# Minibinder design against a bacterial nucleotidyltransferase domain

The target is a bacterial polymerase beta nucleotidyltransferase domain-containing protein.

Target sequence: MLAERPLPSDIDRRIRALATAWAGDPDVAAIYLFGSRAGSRPGPRSDVDLAVVLSDRLDASGRWRKRLDLTADASHRLATDAVDLIVLEDAPAVLGHRVLARGILLSEREPQRRVQVAERIMRQYLDEAYLRRTLDAGLVERLREGGFAR

Starting binder sequence: IRFDRARREVIVRAEGISIDEARARAAEKRDFVKKNFGPDARLIFVITDPDGREIRVYDDGRAEVRRRR

Computed backbone of the complex, before any changes:
């Protein structure tokens, strides 16, 4: 989603301040920045894409409510509605893996919880990729005649 | 998949892939593993050859035959 207006000129400073504030929240185990702003050259979309790992004290319903609260707080702190917040525990494995692979860890309050969630995401991601490859085995043999896909 | 904290190893057991495929996948995920599990973490694919021998394929490209039948 693209913002209708340019983000505040101090958006990077606001993101760092947000990470500091959320590091004090016992419900927030880790915070990532992902998407275009996690790259060295933010793209024309300009959105702020954030991901969190939440404390294991929260169940799924609690995480859903926390996501809403954190999204509202992020919009306020960043002075923009162009914010996308995901909870890694509840995200599709492909998206979670992308956050872990390309995102920037802004803060972590609970390193052990973060690693636990990362392990789970990697396992889910690999299990899904393995199943897909197994189902496509016959097609893969024909495609390998072209000398790619290893 | 299993992360061995004492040895700092991420172990992936895989079937139906060659040593070369395992080597490519290990190399592809090496940075991911070090980024998310620590710089000392290693990724190891474990595959079984047709004779039932366990082959460990490391993220630096090395392969070892383990557990002879």
């Amino acid at each position: 989603m693209l913002a209708e207006r340019p983000l505040p000129s101090d958006i990077d400073r606001r993101i760092r301040a947000l990470a500091t504030a959320w590091a004090g929240d016992p419900d927030v185990a880790a915070i990532y920045l992902f998407g275009s702003r996690a790259g060295s050259r933010p793209g024309p979309r300009s959105d702020v894409d954030l991901a969190v790992v939440l404390s294991d004290r929260l169940d799924a319903s609690g995480r859903w409510r926390k996501r809403l609260d954190l999204t509202a707080d992020a919009s306020h702190r960043l002075a923009t509605d162009a914010v996308d917040l995901i909870v890694l525990e509840d995200a599709p494995a492909v998206l979670g893996h992308r956050v872990l692979a390309r995102g920037i860890l802004l803060s972590e309050r609970e390193p052990q919880r973060r690693v636990q969630v990362a392990e789970r995401i990697m396992r889910q991601y690999l299990d899904e990729a393995y199943l897909r490859r197994t189902l496509d085995a016959g097609l893969v043999e024909r495609l390998r005649e072209g000398g790619f896909a290893r | 998949i299993r992360f061995d904290r004492a040895r700092r190893e991420v172990i992936v057991r895989a079937e139906g892939i060659s040593i070369d495929e395992a080597r490519a996948r290990a190399a592809e995920k090496r940075d991911f593993v070090k980024k998310n599990f620590g710089p000392d973490a290693r990724l190891i694919f474990v595959i079984t050859d047709p004779d039932g021998r366990e082959i460990r394929v490391y993220d630096d490209g090395r392969a070892e035959v383990r557990r002879r039948r």

All structures and outcomes here are computed rather than measured, with each mutation's effect deduced from how a structure predictor rates the interface.

## The binder's strands and first helix

The first mutant combines V12I, in the binder's second strand, with L43K, in its third, and is predicted to be damaging. One mutation enlarges a branched hydrophobic side chain, and the other replaces a leucine with a positive charge. Neither the starting design nor the mutant docks convincingly, so contacts cannot explain the result. The starting design remains the parent, the best design so far.

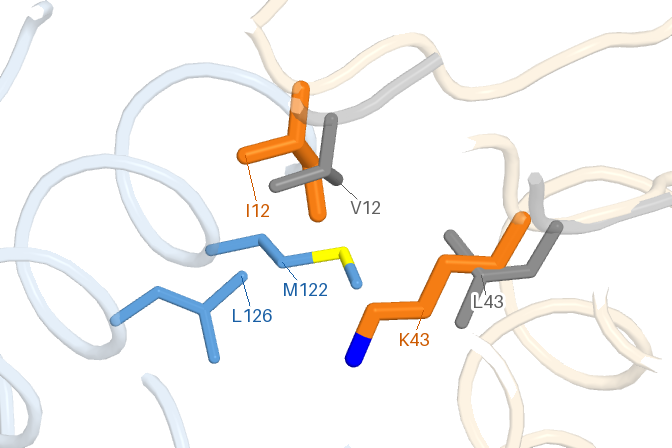
Binder mutations V12I and L43K with target M122 and L126, showing old side chains in gray, new ones in orange and target residues in blue. Here and below, any dashes link polar atoms that lie close in one sampled model; some don't hold up in repeat predictions, and the text doesn't count them.

F32L, in the binder's first helix, has a negative predicted effect. Leucine keeps the position hydrophobic but offers less surface than the aromatic ring. With the placement uncertain both before and after, no particular lost contact can be blamed. F32 stays.

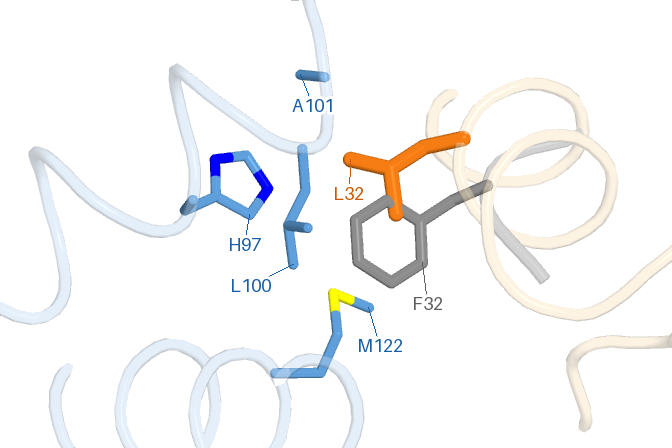
Binder mutation F32L with target H97, L100, A101 and M122.

K35N, a turn further along the helix, is inferior by the score. A long, positively charged side chain gives way to a short, neutral amide. The binder still has no dependable position on the target, so the reason is unclear, and the mutation is dropped.

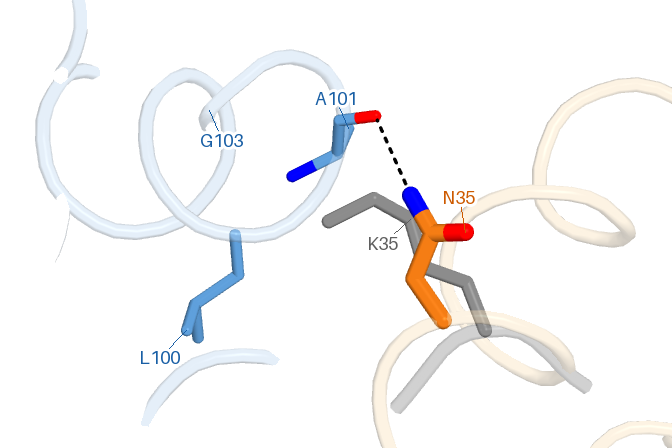
Binder mutation K35N with target L100, A101 and G103.

K29H, in the same helix, is predicted to be advantageous. The lysine version has no reliable docking mode, whereas the histidine lies against target L126. A compact, largely uncharged ring plausibly suits this hydrophobic helical surface better than a flexible, charged lysine. This mutant becomes the parent.

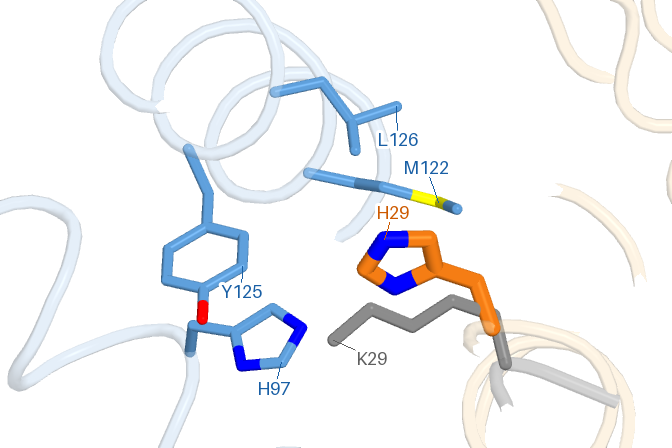
Binder mutation K29H with target H97, M122, Y125 and L126.

The helix mutations R25Q and K35F together have a strongly negative predicted effect. In the parent, binder R25 lies against target R133 despite their shared positive charge, while binder K35 rests on target A101 and hydrogen-bonds to the backbone of G103. The mutant no longer docks convincingly. Glutamine should relieve the repulsion, but it also shortens the side chain, and phenylalanine cannot supply lysine's hydrogen bond. Either could be responsible, and neither is kept.

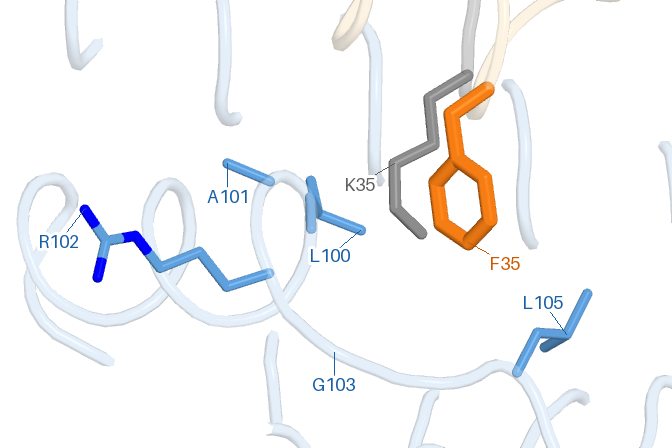
Binder mutation K35F with target L100, A101, R102, G103 and L105.

## The N-terminus and the strands facing target V115–Y130

I1M, at the binder's N-terminus, and I19V, in its first helix, make a mutant that is far superior by the score. I1 contacts target M122 and R123. M1 keeps both, extends to target E119 and L126, and adds a hydrogen bond from its backbone to R123. Binder K35 also gains contact with target L100.

Position 19 has no lasting target contact with either side chain. The contacts therefore suggest that the flexible, unbranched methionine fits along the target helix better than isoleucine, although the pairing leaves its contribution unproven. Both mutations pass into the new parent.

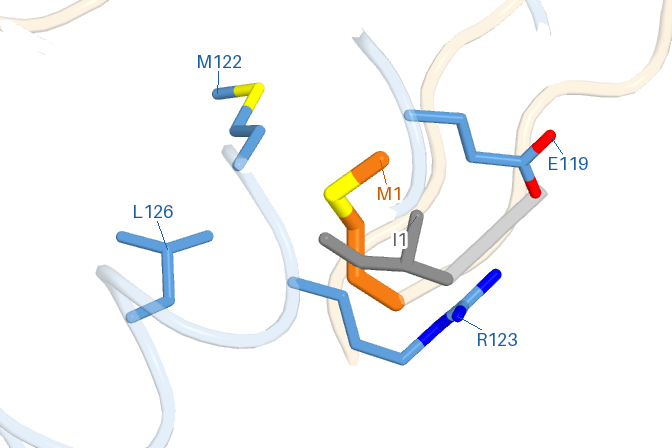
Binder mutation I1M with target E119, M122, R123 and L126.

I11P, in the binder's second strand, is predicted to be severely damaging. I11 makes no consistent target contact, and the proline only grazes target R123, but the interface shifts around it. Binder M1 loses target M122 and L126, and binder H29 loses M122. Binder I17 and R25 instead meet target Y130, and R25 hydrogen-bonds to the backbone of target L126.

Proline lacks the amide hydrogen used in strand pairing, so it probably distorts the sheet that positions the contact residues. The new contacts do not compensate, and I11 is retained.

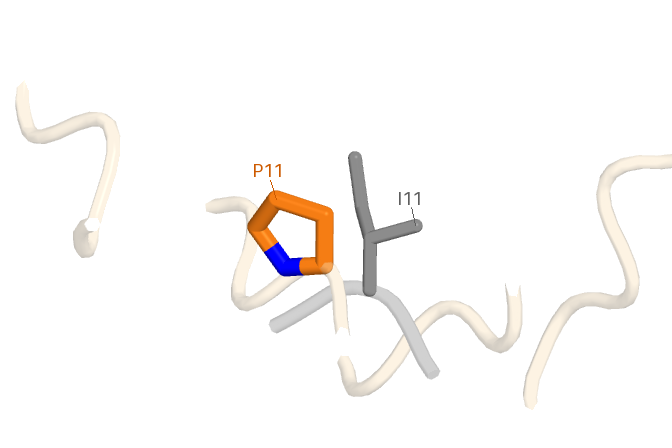
Binder mutation I11P, with no target residue near enough to be drawn.

Combining R5F, in the loop after the first strand, with V12M, in the second strand, gives a large negative predicted effect. Binder R5 only brushes target Q112, V115 and Q116, while F5 settles against V115. Position 12 contacts target L126 as either valine or methionine.

Elsewhere, binder M1 loses its contact with target L126 and its backbone hydrogen bond to R123, and binder K35 leaves target L100. The longer M12 may crowd M1 away from L126, or F5 may shift the N-terminal strand. The two cannot be separated, and the parent is unchanged.

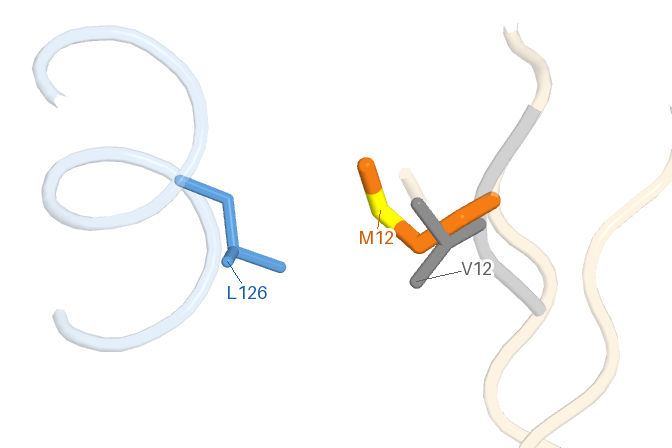
Binder mutation V12M with target L126.

## The target's L100–G103 edge and the binder's periphery

R5P with K35R is predicted to be tolerated, leaving the design about level with the parent. Proline gives up the glancing target contacts of binder R5. At the other site, binder K35 lies against target L100 and A101 and hydrogen-bonds to the backbone of G103. R35 lies against A101 and R102 and bonds to the backbones of L100, A101 and G103.

Arginine's guanidinium group is well suited to the exposed carbonyls where a helix ends. Still, the added hydrogen bonds bring no net gain in this combination, and neither mutation is carried forward.

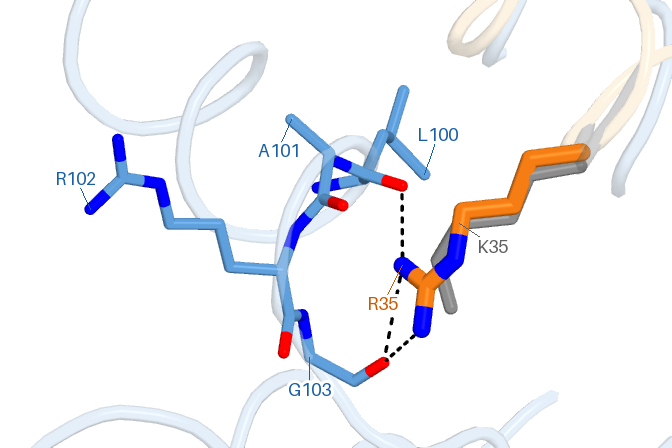
Binder mutation K35R with target L100, A101, R102 and G103.

For L43A, in the binder's third strand, the predicted effect is neutral. Neither side chain stays in contact with the target, though binder V10 now meets target M122. The smaller residue may allow some local repacking without disturbing the main contacts. The parent keeps L43.

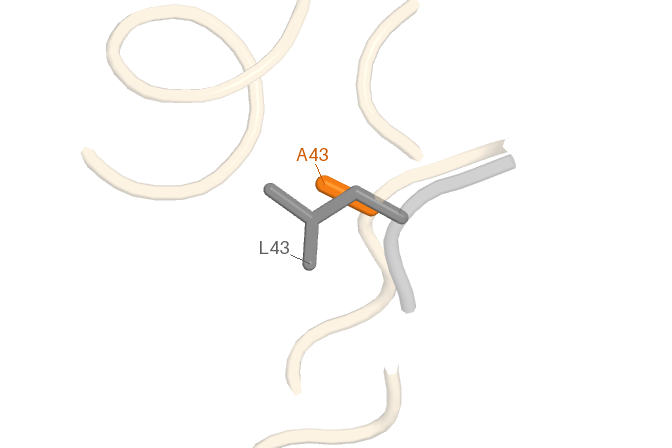
Binder mutation L43A, with no target residue in drawing range.

A27R, in the first helix, is also predicted to be tolerated. Position 27 stays clear of the target as both alanine and arginine. Both residues suit a helix, and the added charge presumably sits in solvent. With nothing gained, the mutation is set aside.

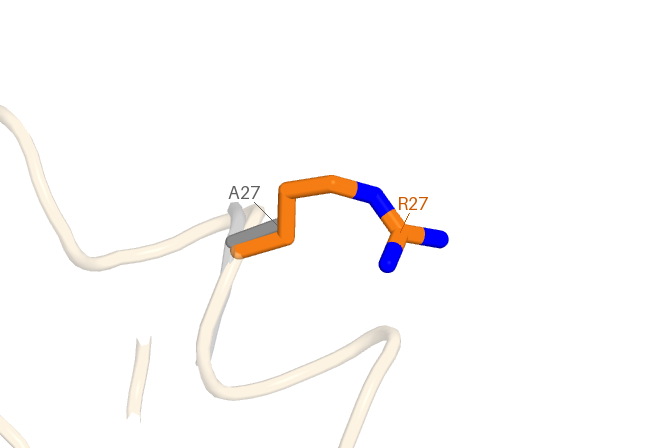
Binder mutation A27R, shown without target residues because none is close enough.

## The target's E119–Y130 face and the binder's supporting positions

M1E, at the N-terminus, is far inferior by the score. Binder M1 spans target E119, M122, R123 and L126, whereas glutamate holds no lasting contact and loses the backbone hydrogen bond to R123. Binder F3 also loses its packing and backbone hydrogen bond with target E119, and binder K35 no longer lies against target L100.

New hydrogen bonds, from binder H29 to target H97 and from K35 to the backbone of target L100, do not make up for this. A carboxylate is probably a poor match for the hydrophobic M122 and L126 and the acidic E119, even with R123 nearby. M1 stays.

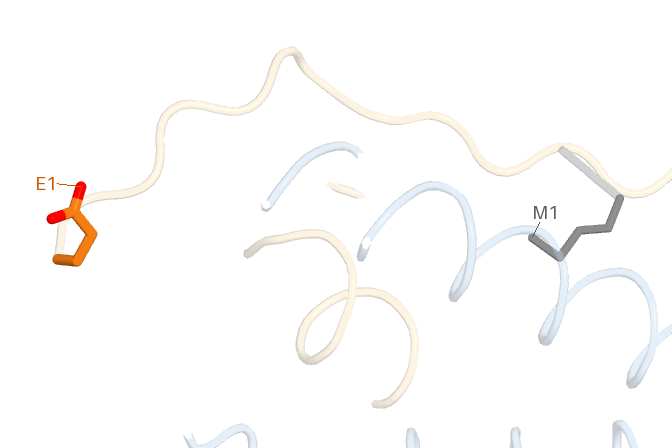
Binder mutation M1E, with the old binder laid onto the new pose and no target residue close enough to be drawn.

A41V, in the loop between the binder's first helix and third strand, has a positive predicted effect. Neither residue makes a sustained target contact, and the only change at the interface is that binder K35 stops packing against target L100. The contacts do not explain the gain, though valine might steady the loop or fill space within the binder. This mutant is the new parent.

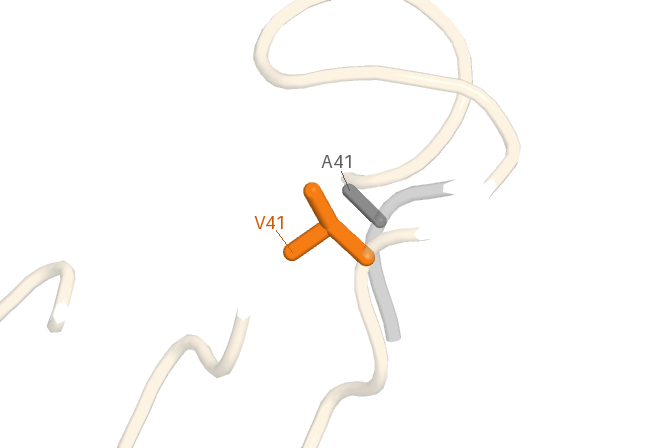
Binder mutation A41V, with no target residue within drawing distance.

R2N, in the first strand, together with E15A, in the loop after the second, is predicted to be highly damaging. Binder R2 lightly touches target E119 and R123, and N2 grazes only E119. The hydrogen bond from position 15 to target Y130 survives, as it comes from the binder's backbone.

The notable loss is again the contact between binder M1 and target L126. Asparagine may unsettle the strand next to M1, or the glutamate may have an indirect role. Neither mutation can be singled out, and both are discarded.

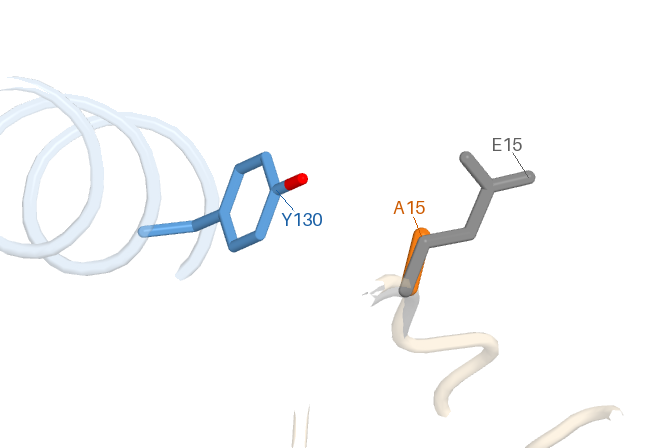
Binder mutation E15A with target Y130.

The helix mutations K35R and F37M are jointly level with the parent by the score. Binder R35 keeps the lysine's contact with target A101 and its hydrogen bond to the G103 backbone, and adds bonds to the backbones of L100 and A101. Binder F37 covers target V115, A118, E119 and M122, while M37 reaches only E119 and M122. Binder L43 also comes into contact with target M122.

Better hydrogen bonding may offset the reduced hydrophobic coverage, or both changes may matter little. The parent keeps K35 and F37.

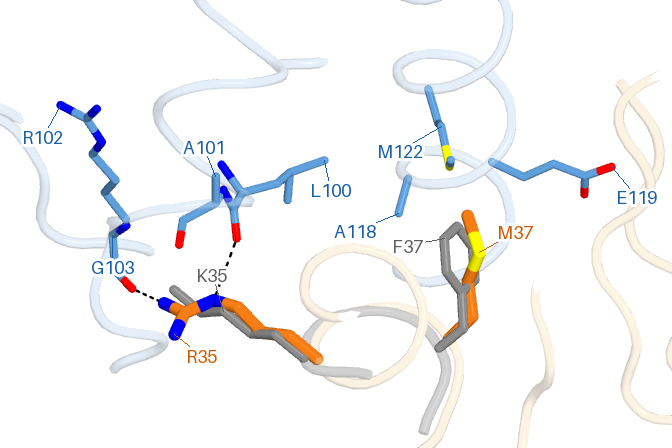
Binder mutations K35R and F37M with target L100, A101, R102, G103, A118, E119 and M122.

A14I, in the second strand, has essentially no predicted effect. The alanine makes no regular target contact, while isoleucine reaches target Y130. A branched hydrophobic residue suits both a strand and an aromatic neighbor, but this contact may be too peripheral to matter. It is not adopted.

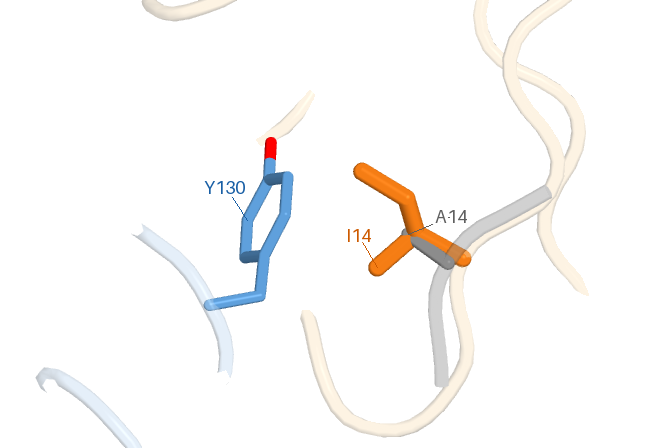
Binder mutation A14I with target Y130.

R2V, in the first strand, is predicted to be tolerated. Valine still skims target E119 and loses the arginine's faint contact with target R123. Position 2 thus seems not to need a positive charge. The earlier decline with R2N and E15A more likely reflects asparagine's poor fit in a strand, the change at position 15, or their combination. The parent retains R2.

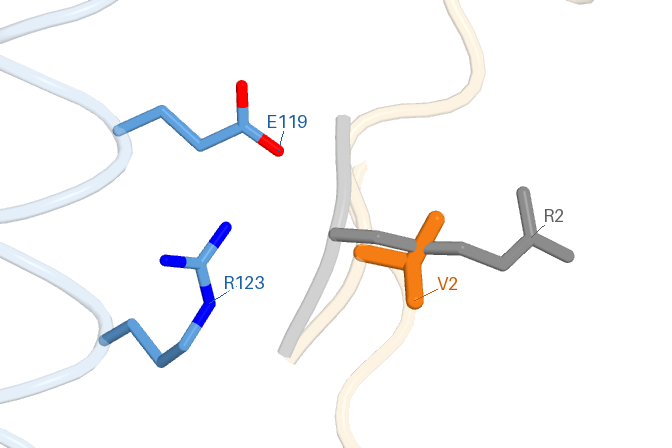
Binder mutation R2V with target E119 and R123.

V33L, in the first helix, has a strongly negative predicted effect. Binder V33 sits against target M122, but the larger leucine only just touches it. The site probably selects for shape as well as hydrophobicity, and leucine's longer, differently branched side chain may have to turn away to fit. V33 is kept.

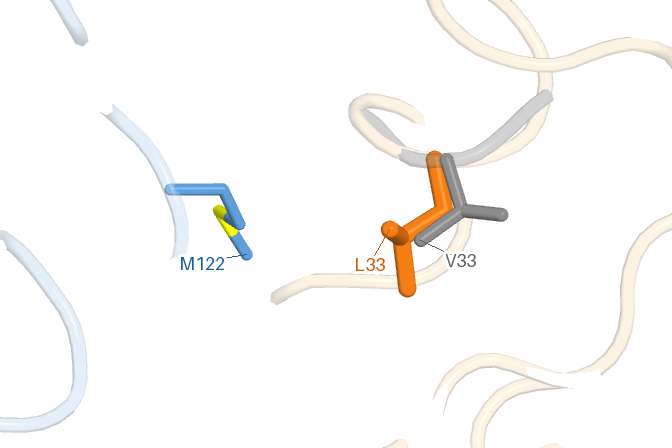
Binder mutation V33L with target M122.

## The whole interface

The best design overall carries I1M, I19V, K29H and A41V. It is far superior to the starting design by the score, and its interface is predicted with confidence.

Final binder sequence: MRFDRARREVIVRAEGISVDEARARAAEHRDFVKKNFGPDVRLIFVITDPDGREIRVYDDGRAEVRRRR

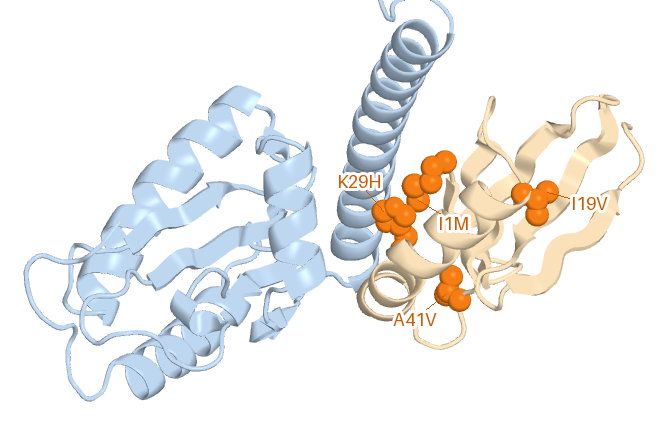
The final complex, with the target in pale blue, the binder in pale orange and the side chains that differ from the start as orange spheres.

The predictions favor a binder that closely covers the target's helical surface around M122 and L126. At binder position 1 they favor a flexible hydrophobic residue, with methionine spanning target E119, M122, R123 and L126. Position 29 does better with histidine, against target M122, Y125 and L126, than with lysine. Position 33 suits a compact valine against target M122, and binder V12 adds cover over target L126.

Aromatic residues extend this patch. Binder F3 meets target V115 and E119, binder F32 meets H97, L100, A101 and M122, and binder F37 meets V115, A118, E119 and M122. Methionine at 37 is tolerated alongside K35R.

At the rim, the modelled interface suits hydrogen-bond donors directed at the target's backbone: lysine or arginine at binder position 35 for target G103, and binder N36 for target L100. The binder's own backbone at M1, F3, E15 and N36 bonds to target R123, E119, Y130 and R114, respectively. Away from the target, valine is favored over alanine at binder position 41.

The predictions argue against glutamate at binder position 1, proline at strand position 11 and leucine at 33. They also disfavor changes that pull binder M1 off target L126, a loss shared by several strongly inferior mutants. Extra contacts at the edges bring no clear gain, and none makes up for loosening the packing around target M122 and L126.